# Shaping a minibinder against an Imm26 family immunity protein

The target is an Imm26 family immunity protein from Pectobacteriaceae, possibly a single domain of it. The binder is an 82-residue minibinder.

Target sequence: MVNEISVVKMDVSKKPKRPIKGDVFYFKTNKNEYLYGQVVLADLAVGPFKNTLLICIFDKKTMELQGEVSSNGCEFLVPPIITDESCWKNGYFFYLGNESFDEDVLDDFLFVNPLNNRAYDLSGNLYEGSREGKVVGERALCYFENVIKIIECKLNERFMPN

Starting binder sequence: MTVKEALKKAKKSKKMRKKIREKALSVIELYNKGFEKLSEKTVDDFDMDDDSKIAFTILIQFGKESGGNIEEMIEMVKEEFK

The two are predicted to dock like this:
């Protein structure tokens, strides 16, 4: 029996449509638990890359797939992630529905370039203020391997002995 | 496009050489995680302008040669297009 938590790759019987703003998605672990996320933006331009996705992964785990999941009142499992559609194309994320979200939360998002430690707001403006109270993600385009590793690292971090 | 074709296009003029250097460094900045573990994604899977696609094509080869070492890739770009 494997002690580590991994995100399960499942068969894609049909080419998934490109995600759009508001799309709620689910993924499954090898422990048969479901987790959820939402596409917050689907047209984000980051440097040379156009039409990238901004996603949020919710800190919520269920034993049965739920039909509706709201971002309201949910904390994030990991900082917001800039990505593409590869998690859907490769059988990791699956469409669940489309819901509105509280866009005021976006005002608190920052993205830090790991190579030079510069922070940028969601509009791409250099941010030089205090990062206290901000939700700080990484300013990097993540492909499905990166996204899944981020999620898996966080899930496994929680099973470390005290 | 092949890496040989991309290099030829990148060096066709002094202006193009400088532009491709700048775009290559920008791609490294934003896609640094992808070069550390190469994926099945190709240049055509990204929505970017043609000059950035030229730069990315070259960077895929530099990533293979450096084992995805970002600092080494930055130095390779600076040397190739100085």
């Amino acid at each position: 029996m494997v002690n580590e938590i991994s995100v399960v790759k499942m068969d894609v019987s049909k080419k998934p449509k490109r995600p759009i703003k508001g799309d709620v998605f689910y993924f499954k672990t090898n422990k048969n638990e479901y987790l959820y996320g939402q596409v917050v933006l689907a047209d984000l331009a980051v440097g040379p890359f156009k039409n990238t996705l901004l996603i949020c992964i919710f800190d919520k785990k269920t034993m049965e797939l739920q039909g509706e999941v709201s971002s309201n009142g949910c904390e994030f499992l990991v900082p917001p992630i800039i990505t593409d559609e590869s998690c859907w194309k490769n059988g990791y994320f699956f469409y669940l529905g489309n819901e509105s979200f509280d866009e005021d939360v976006l005002d608190d998002f920052l993205f830090v370039n790991p190579l030079n430690n510069r922070a940028y707001d969601l509009s791409g403006n250099l941010y030089e203020g205090s990062r206290e109270g901000k939700v700080v993600g990484e300013r990097a385009l993540c492909y499905f391997e990166n996204v899944i590793k981020i999620i898996e690292c966080k899930l496994n971090e929680r099973f470390m002995p005290n | 496009m092949t890496v040989k074709e991309a290099l030829k296009k990148a060096k066709k003029s002094k202006k193009m050489r400088k532009k491709i250097r700048e775009k290559a460094l920008s791609v490294i900045e934003l896609y640094n995680k992808g070069f550390e573990k190469l994926s099945e994604k190709t240049v055509d899977d990204f929505d970017m302008d043609d000059d950035s696609k030229i730069a990315f094509t070259i960077l895929i080869q530099f990533g293979k040669e450096s084992g995805g070492n970002i600092e080494e890739m930055i130095e390779m770009v600076k040397e190739e297009f100085k």

The site is built mostly from target loops. The stretch from V46 to N51 presents P48 and F49, the stretch from E138 to N146 presents L141 and Y143, and D84, N113 and L115 contribute further surface.

All structures and outcomes here are computed, and none has been checked by experiment. Each mutant is made from, and compared with, the working design, meaning the best variant so far. Mutations always refer to the binder.

## 1. V27I

Binder V27, in helix 2, rests against target P48. The short version for V27I is likely no change in binding, so valine stays. Isoleucine keeps that contact and also reaches target F49, but the extra methyl group apparently adds little.

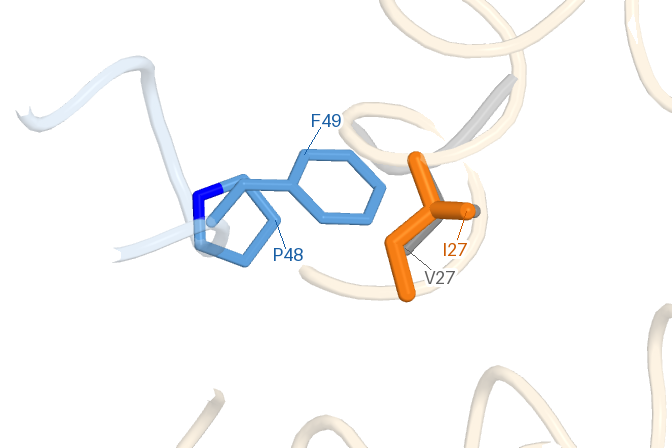
V27I beside target P48 and F49, with the old side chain in gray, the new one in orange and target residues in blue. The close-ups each come from a single predicted structure, whose polar contacts are dashed; the text follows the consensus of the predictions, so the two can differ.

## 2. M48Y

Binder M48 sits in a loop and lies against target F49. The prediction places M48Y far below the working design, and it is dropped. No reliable bound arrangement emerges, so the new contacts are unknown. A rigid aromatic ring may not fit where flexible methionine does.

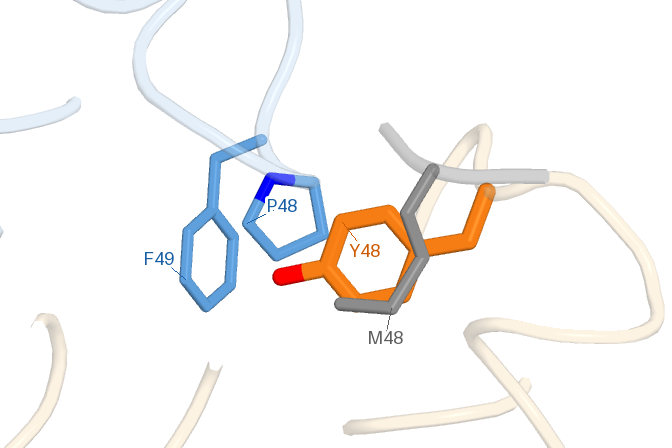
M48Y overlaid on the earlier design's complex, near target P48 and F49.

## 3. K41W

Binder K41, in helix 3, forms a salt bridge with target D84 and touches target Y143. If K41W were made, binding would probably be severely compromised, so lysine stays. The mutant cannot be placed on the target with confidence. Either the lost charge or the bulk of tryptophan could be responsible.

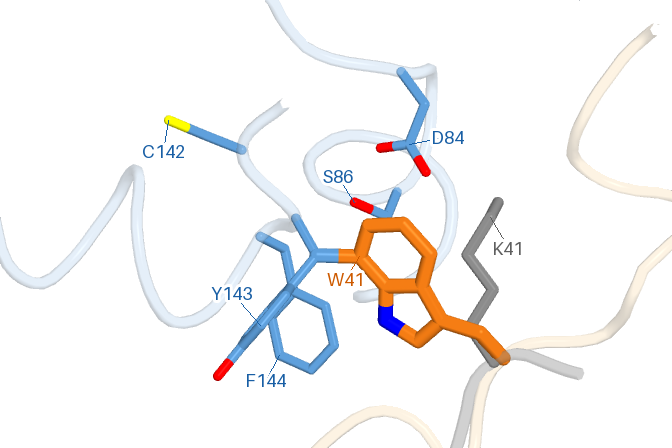
K41W with target D84, S86, C142, Y143 and F144.

## 4. L30H

Binder L30, in helix 2, contacts target V46, F49 and R139, and its backbone hydrogen-bonds to that of target L141. Under L30H, predicted affinity rises sharply, and this mutant becomes the working design.

Histidine keeps the backbone bond and the contacts with target V46 and F49, extends to G47 and P48, and hydrogen-bonds to R139. A flat ring with polar nitrogens plausibly suits a spot that offers both nonpolar surface and a hydrogen-bond partner.

Changes elsewhere may contribute: binder L38 and F46 now meet target Y143, and binder D45 hydrogen-bonds to it. Binder K41 lets go of target D84 and Y143, which suggests that K41W suffers more from bulk than from losing the salt bridge.

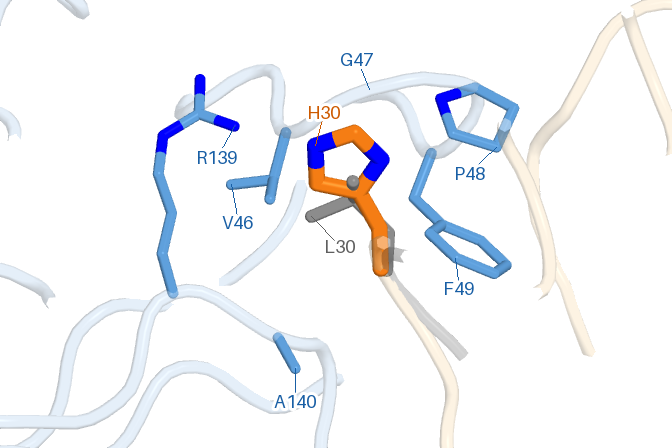
L30H among target V46, G47, P48, F49, R139 and A140.

## 5. T42E

Binder T42, in helix 3, only grazes target Y143. T42E gives predicted parity in affinity and is not kept. Glutamate is just as marginal, and binder Y31 loses contact with target L141. Position 42 seems too peripheral for the added charge to matter.

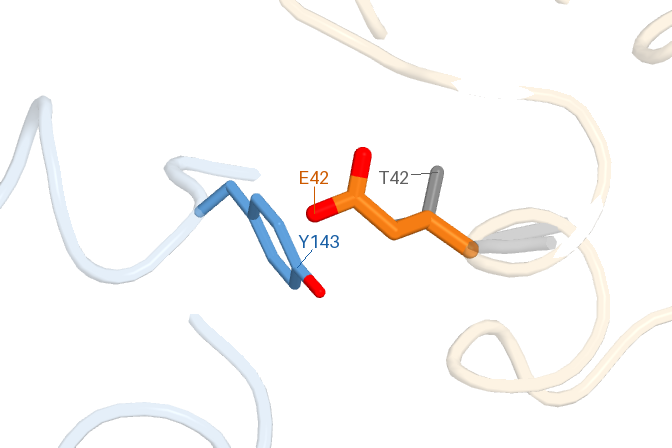
T42E next to target Y143.

## 6. S26E

Binder S26, in helix 2, brushes target G47 and P48. In short, S26E likely makes no difference to binding, and serine stays. Glutamate lies more fully against both residues, and binder T42 settles against target Y143. The cost of partly shielding a charge from water may offset the added contact.

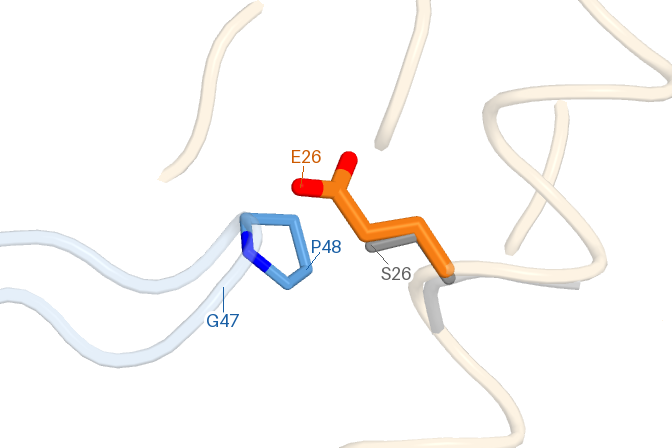
S26E beside target G47 and P48.

## 7. E22K

Binder E22, in helix 2, has no consistent contact with the target. Modelling puts E22K level with the working design, which is retained. Lysine finds no steady partner either, so the charge reversal is probably too far from the target to be felt.

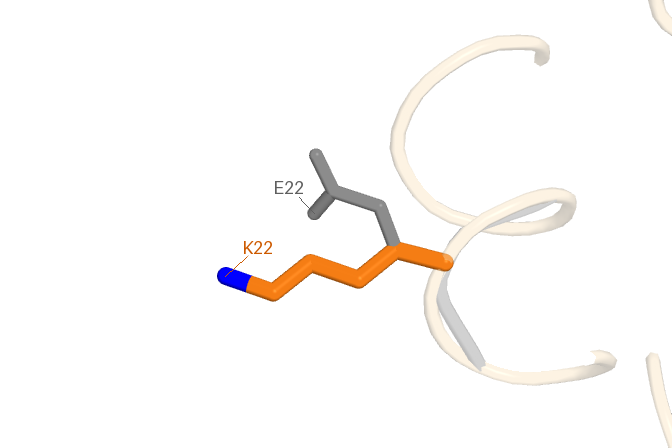
E22K, with no target residue near enough to draw.

## 8. E29D

Binder E29, in helix 2, leans on target N113 and hydrogen-bonds to it. With E29D, binding would probably be unaffected, and the mutation is set aside. The shorter aspartate keeps the hydrogen bond but gives up the packing, while binder F56 loses touch with target F49. Neither lost contact appears to carry much weight.

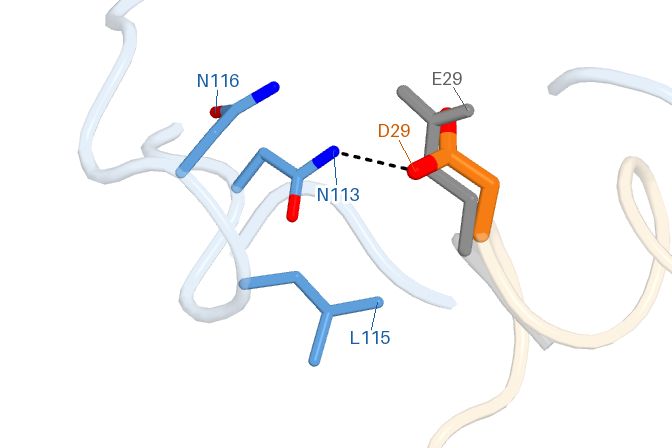
E29D with target N113, L115 and N116.

## 9. D45Y

Binder D45, in helix 3, hydrogen-bonds to target Y143 in the working design. Under D45Y, expected affinity goes down, so aspartate stays. Tyrosine rests against target Y143 without the hydrogen bond. A large ring seems a poor substitute for a small polar group here.

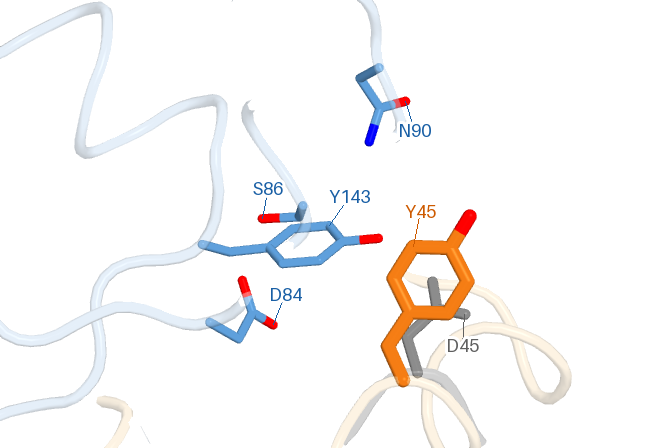
D45Y with target D84, S86, N90 and Y143.

## 10. D45I

This mutation replaces the same binder aspartate, the partner of target Y143, with isoleucine. The predicted result is a large loss of affinity, and D45I is dropped. Its position on the target is too uncertain to read contacts from. Together with D45Y, it suggests that this spot prefers a small polar side chain, with branching near the backbone perhaps especially awkward.

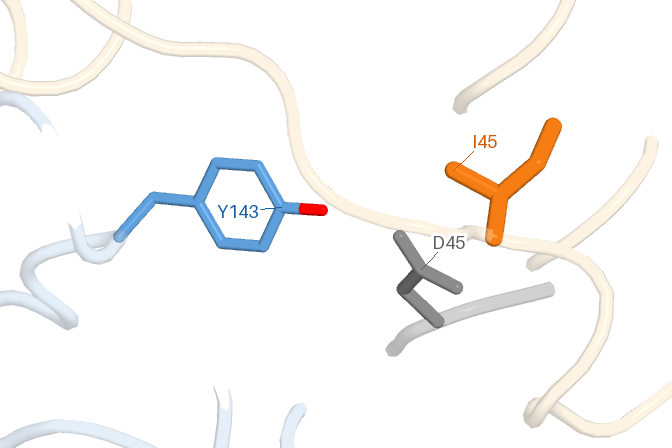
D45I overlaid on the earlier design's complex, beside target Y143.

## 11. E29M

Here methionine replaces binder E29, which touches and hydrogen-bonds to target N113. The short version for E29M is that binding likely stays the same, so glutamate remains. Methionine has a backbone-mediated hydrogen bond with target N113 and lies against L115, while binder K33 gains a backbone-mediated bond with target N146. With both aspartate and methionine tolerated, neither charge nor exact length looks essential.

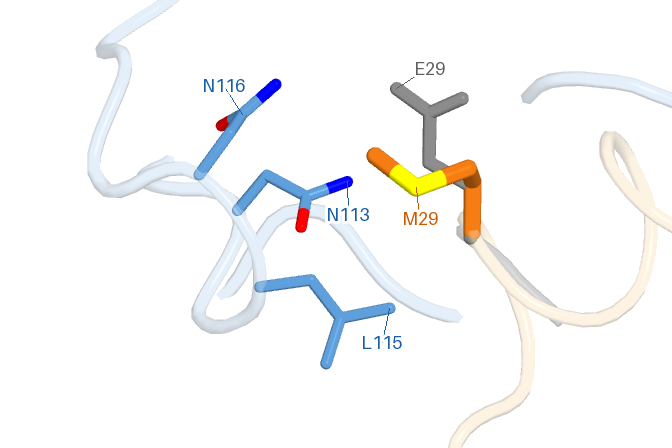
E29M with target N113, L115 and N116.

## 12. D47Q

Binder D47, in a loop, rests on target K50, pairs with it backbone to backbone, and hydrogen-bonds to target N51. The computed ranking places D47Q alongside the working design, and it is not adopted. Glutamine preserves these interactions and adds packing against target N51, while binder T42 meets target Y143. The additions seem to be worth little.

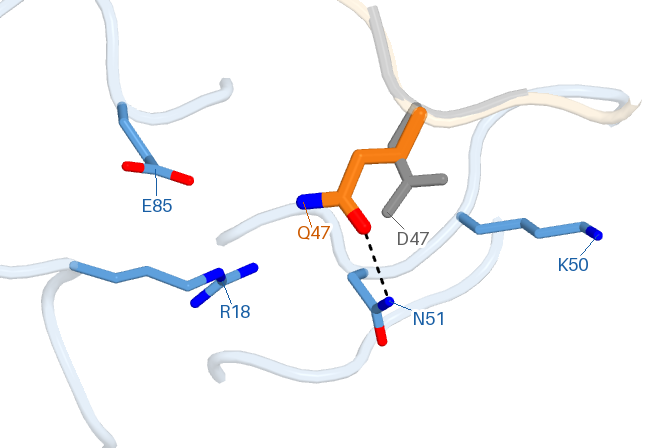
D47Q with target R18, K50, N51 and E85.

## 13. D47N

Asparagine is a neutral match in size for binder D47, the partner of target K50 and N51. If D47N were made, binding would probably be much the same, so aspartate stays. The hydrogen bond to target N51 disappears, but the packing and backbone bond with K50 persist. Aspartate, glutamine and asparagine all share that hold on target K50, which may be what matters.

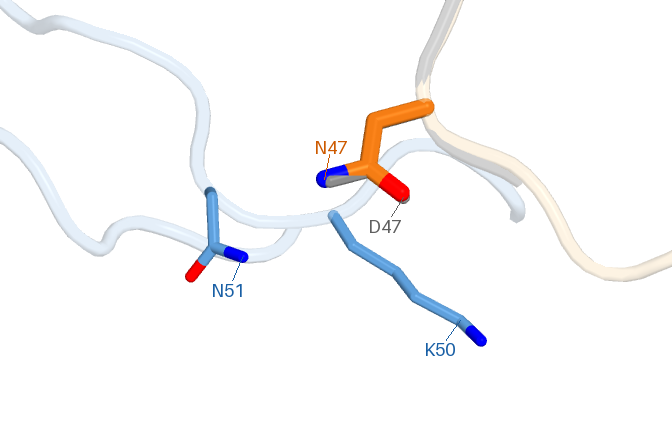
D47N beside target K50 and N51.

## 14. K37N

Binder K37, in a loop, makes only glancing contact with target E145. Under K37N, predicted affinity holds steady, and lysine is retained. Asparagine likewise just skims target E145, suggesting that the opposite charges contribute little as a pair.

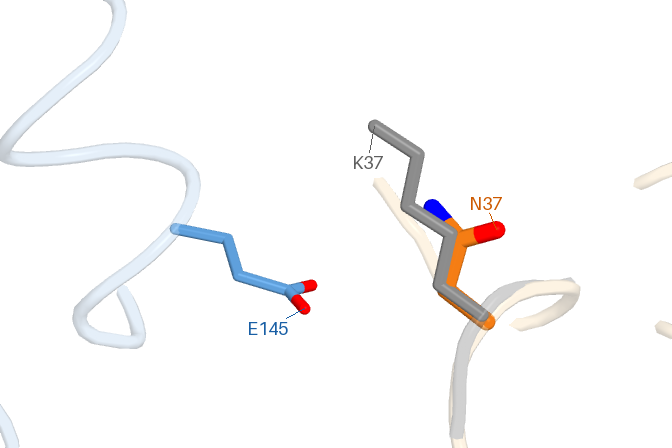
K37N near target E145.

## 15. M48R

This mutation puts arginine in place of binder M48, the loop residue lying on target F49. M48R brings a large predicted loss of affinity and is rejected. Arginine leaves target F49 and only brushes P48 and K50, and a new salt bridge from binder D45 to target K89 does not compensate. With tyrosine also faring badly, the position appears to need a side chain that is both nonpolar and pliable.

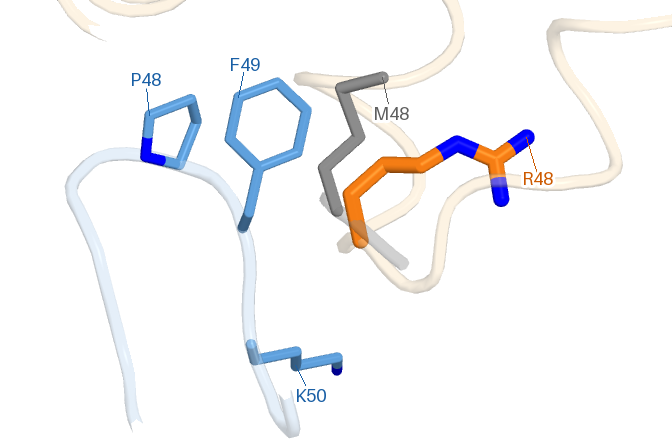
M48R with target P48, F49 and K50.

## 16. F46E

Binder F46, in a loop, nestles against target F49, L141 and Y143. In brief, F46E likely binds far worse, so phenylalanine stays. The prediction yields no trustworthy arrangement of the complex. Glutamate probably removes the ring that links these target residues and puts a charge in largely nonpolar surroundings.

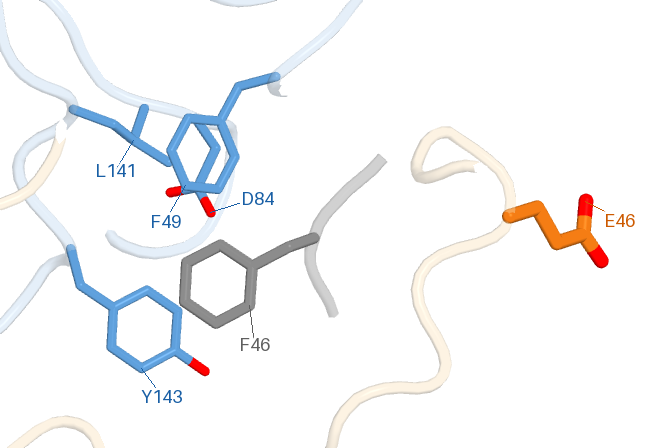
F46E overlaid on the earlier design's complex, with target F49, D84, L141 and Y143.

## 17. K33G

Binder K33, in a loop, forms a salt bridge with target E138 and contacts target N146. The prediction places K33G above the working design, and it is carried forward.

Glycine itself only skims target Y143, E145 and N146. However, neighboring binder N32 now hydrogen-bonds to target E138 and pairs with the backbone of target L141. Binder E29 gains contact with target L115 as binder I70 loses it. Glycine's backbone freedom plausibly lets the loop settle so that N32 can engage.

The bond from binder D45 to target Y143 also disappears, so its loss alone may not explain the results at position 45.

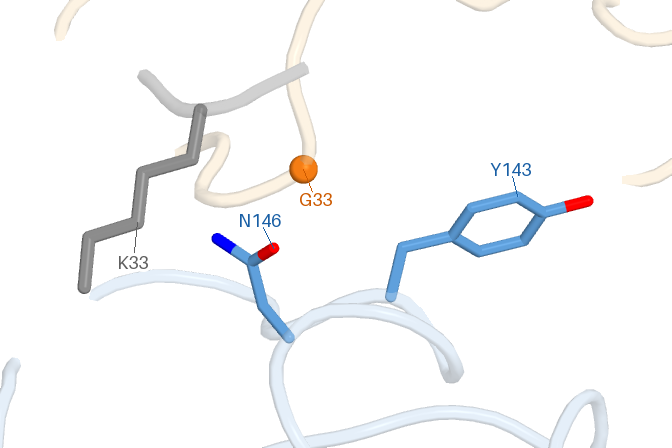
K33G near target Y143 and N146, with the previous binder overlaid on the mutant's complex.

## The best design

The best variant combines L30H and K33G. It is predicted to bind far better than the starting design, and its interface is modelled with confidence.

Final binder sequence: MTVKEALKKAKKSKKMRKKIREKALSVIEHYNGGFEKLSEKTVDDFDMDDDSKIAFTILIQFGKESGGNIEEMIEMVKEEFK

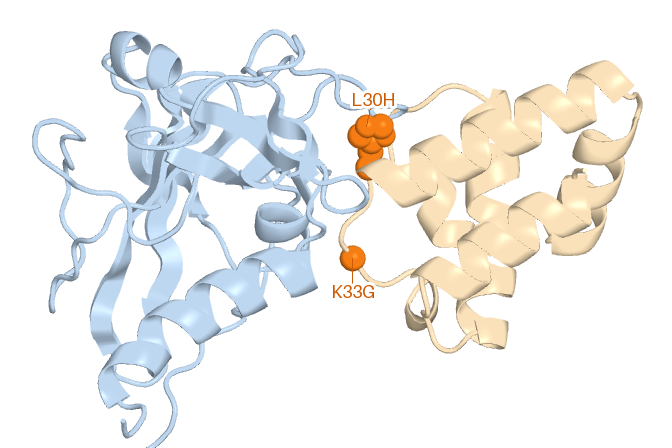
The whole final complex, with the target in pale blue, the binder in pale orange and side chains that differ from the start as orange spheres.

## What this target wants

The predictions favor nonpolar cover over target F49, L141 and Y143. The binder supplies it through an aromatic ring at position 46 and flexible methionine at 48, supported by Y31, L38 and F56, which are untested here. At binder position 30 they favor histidine, which lies along target V46 to F49 while hydrogen-bonding to R139.

They also favor backbone pairing, from binder H30 and N32 to target L141, from binder N32 to target Y143, and from binder D47 to target K50. Glycine at binder position 33 appears to help this fit, and aspartate is the best residue tried at 45.

The changes to avoid on the binder are a charge at 46 or 48, a bulky ring at 41 or 48, and larger hydrophobic residues at 45. The mutations tried at 22, 26, 27, 29, 37, 42 and 47 leave predicted binding about the same, even when they add contacts. The starting salt bridges to target D84 and E138 both look dispensable when packing and hydrogen bonding improve elsewhere.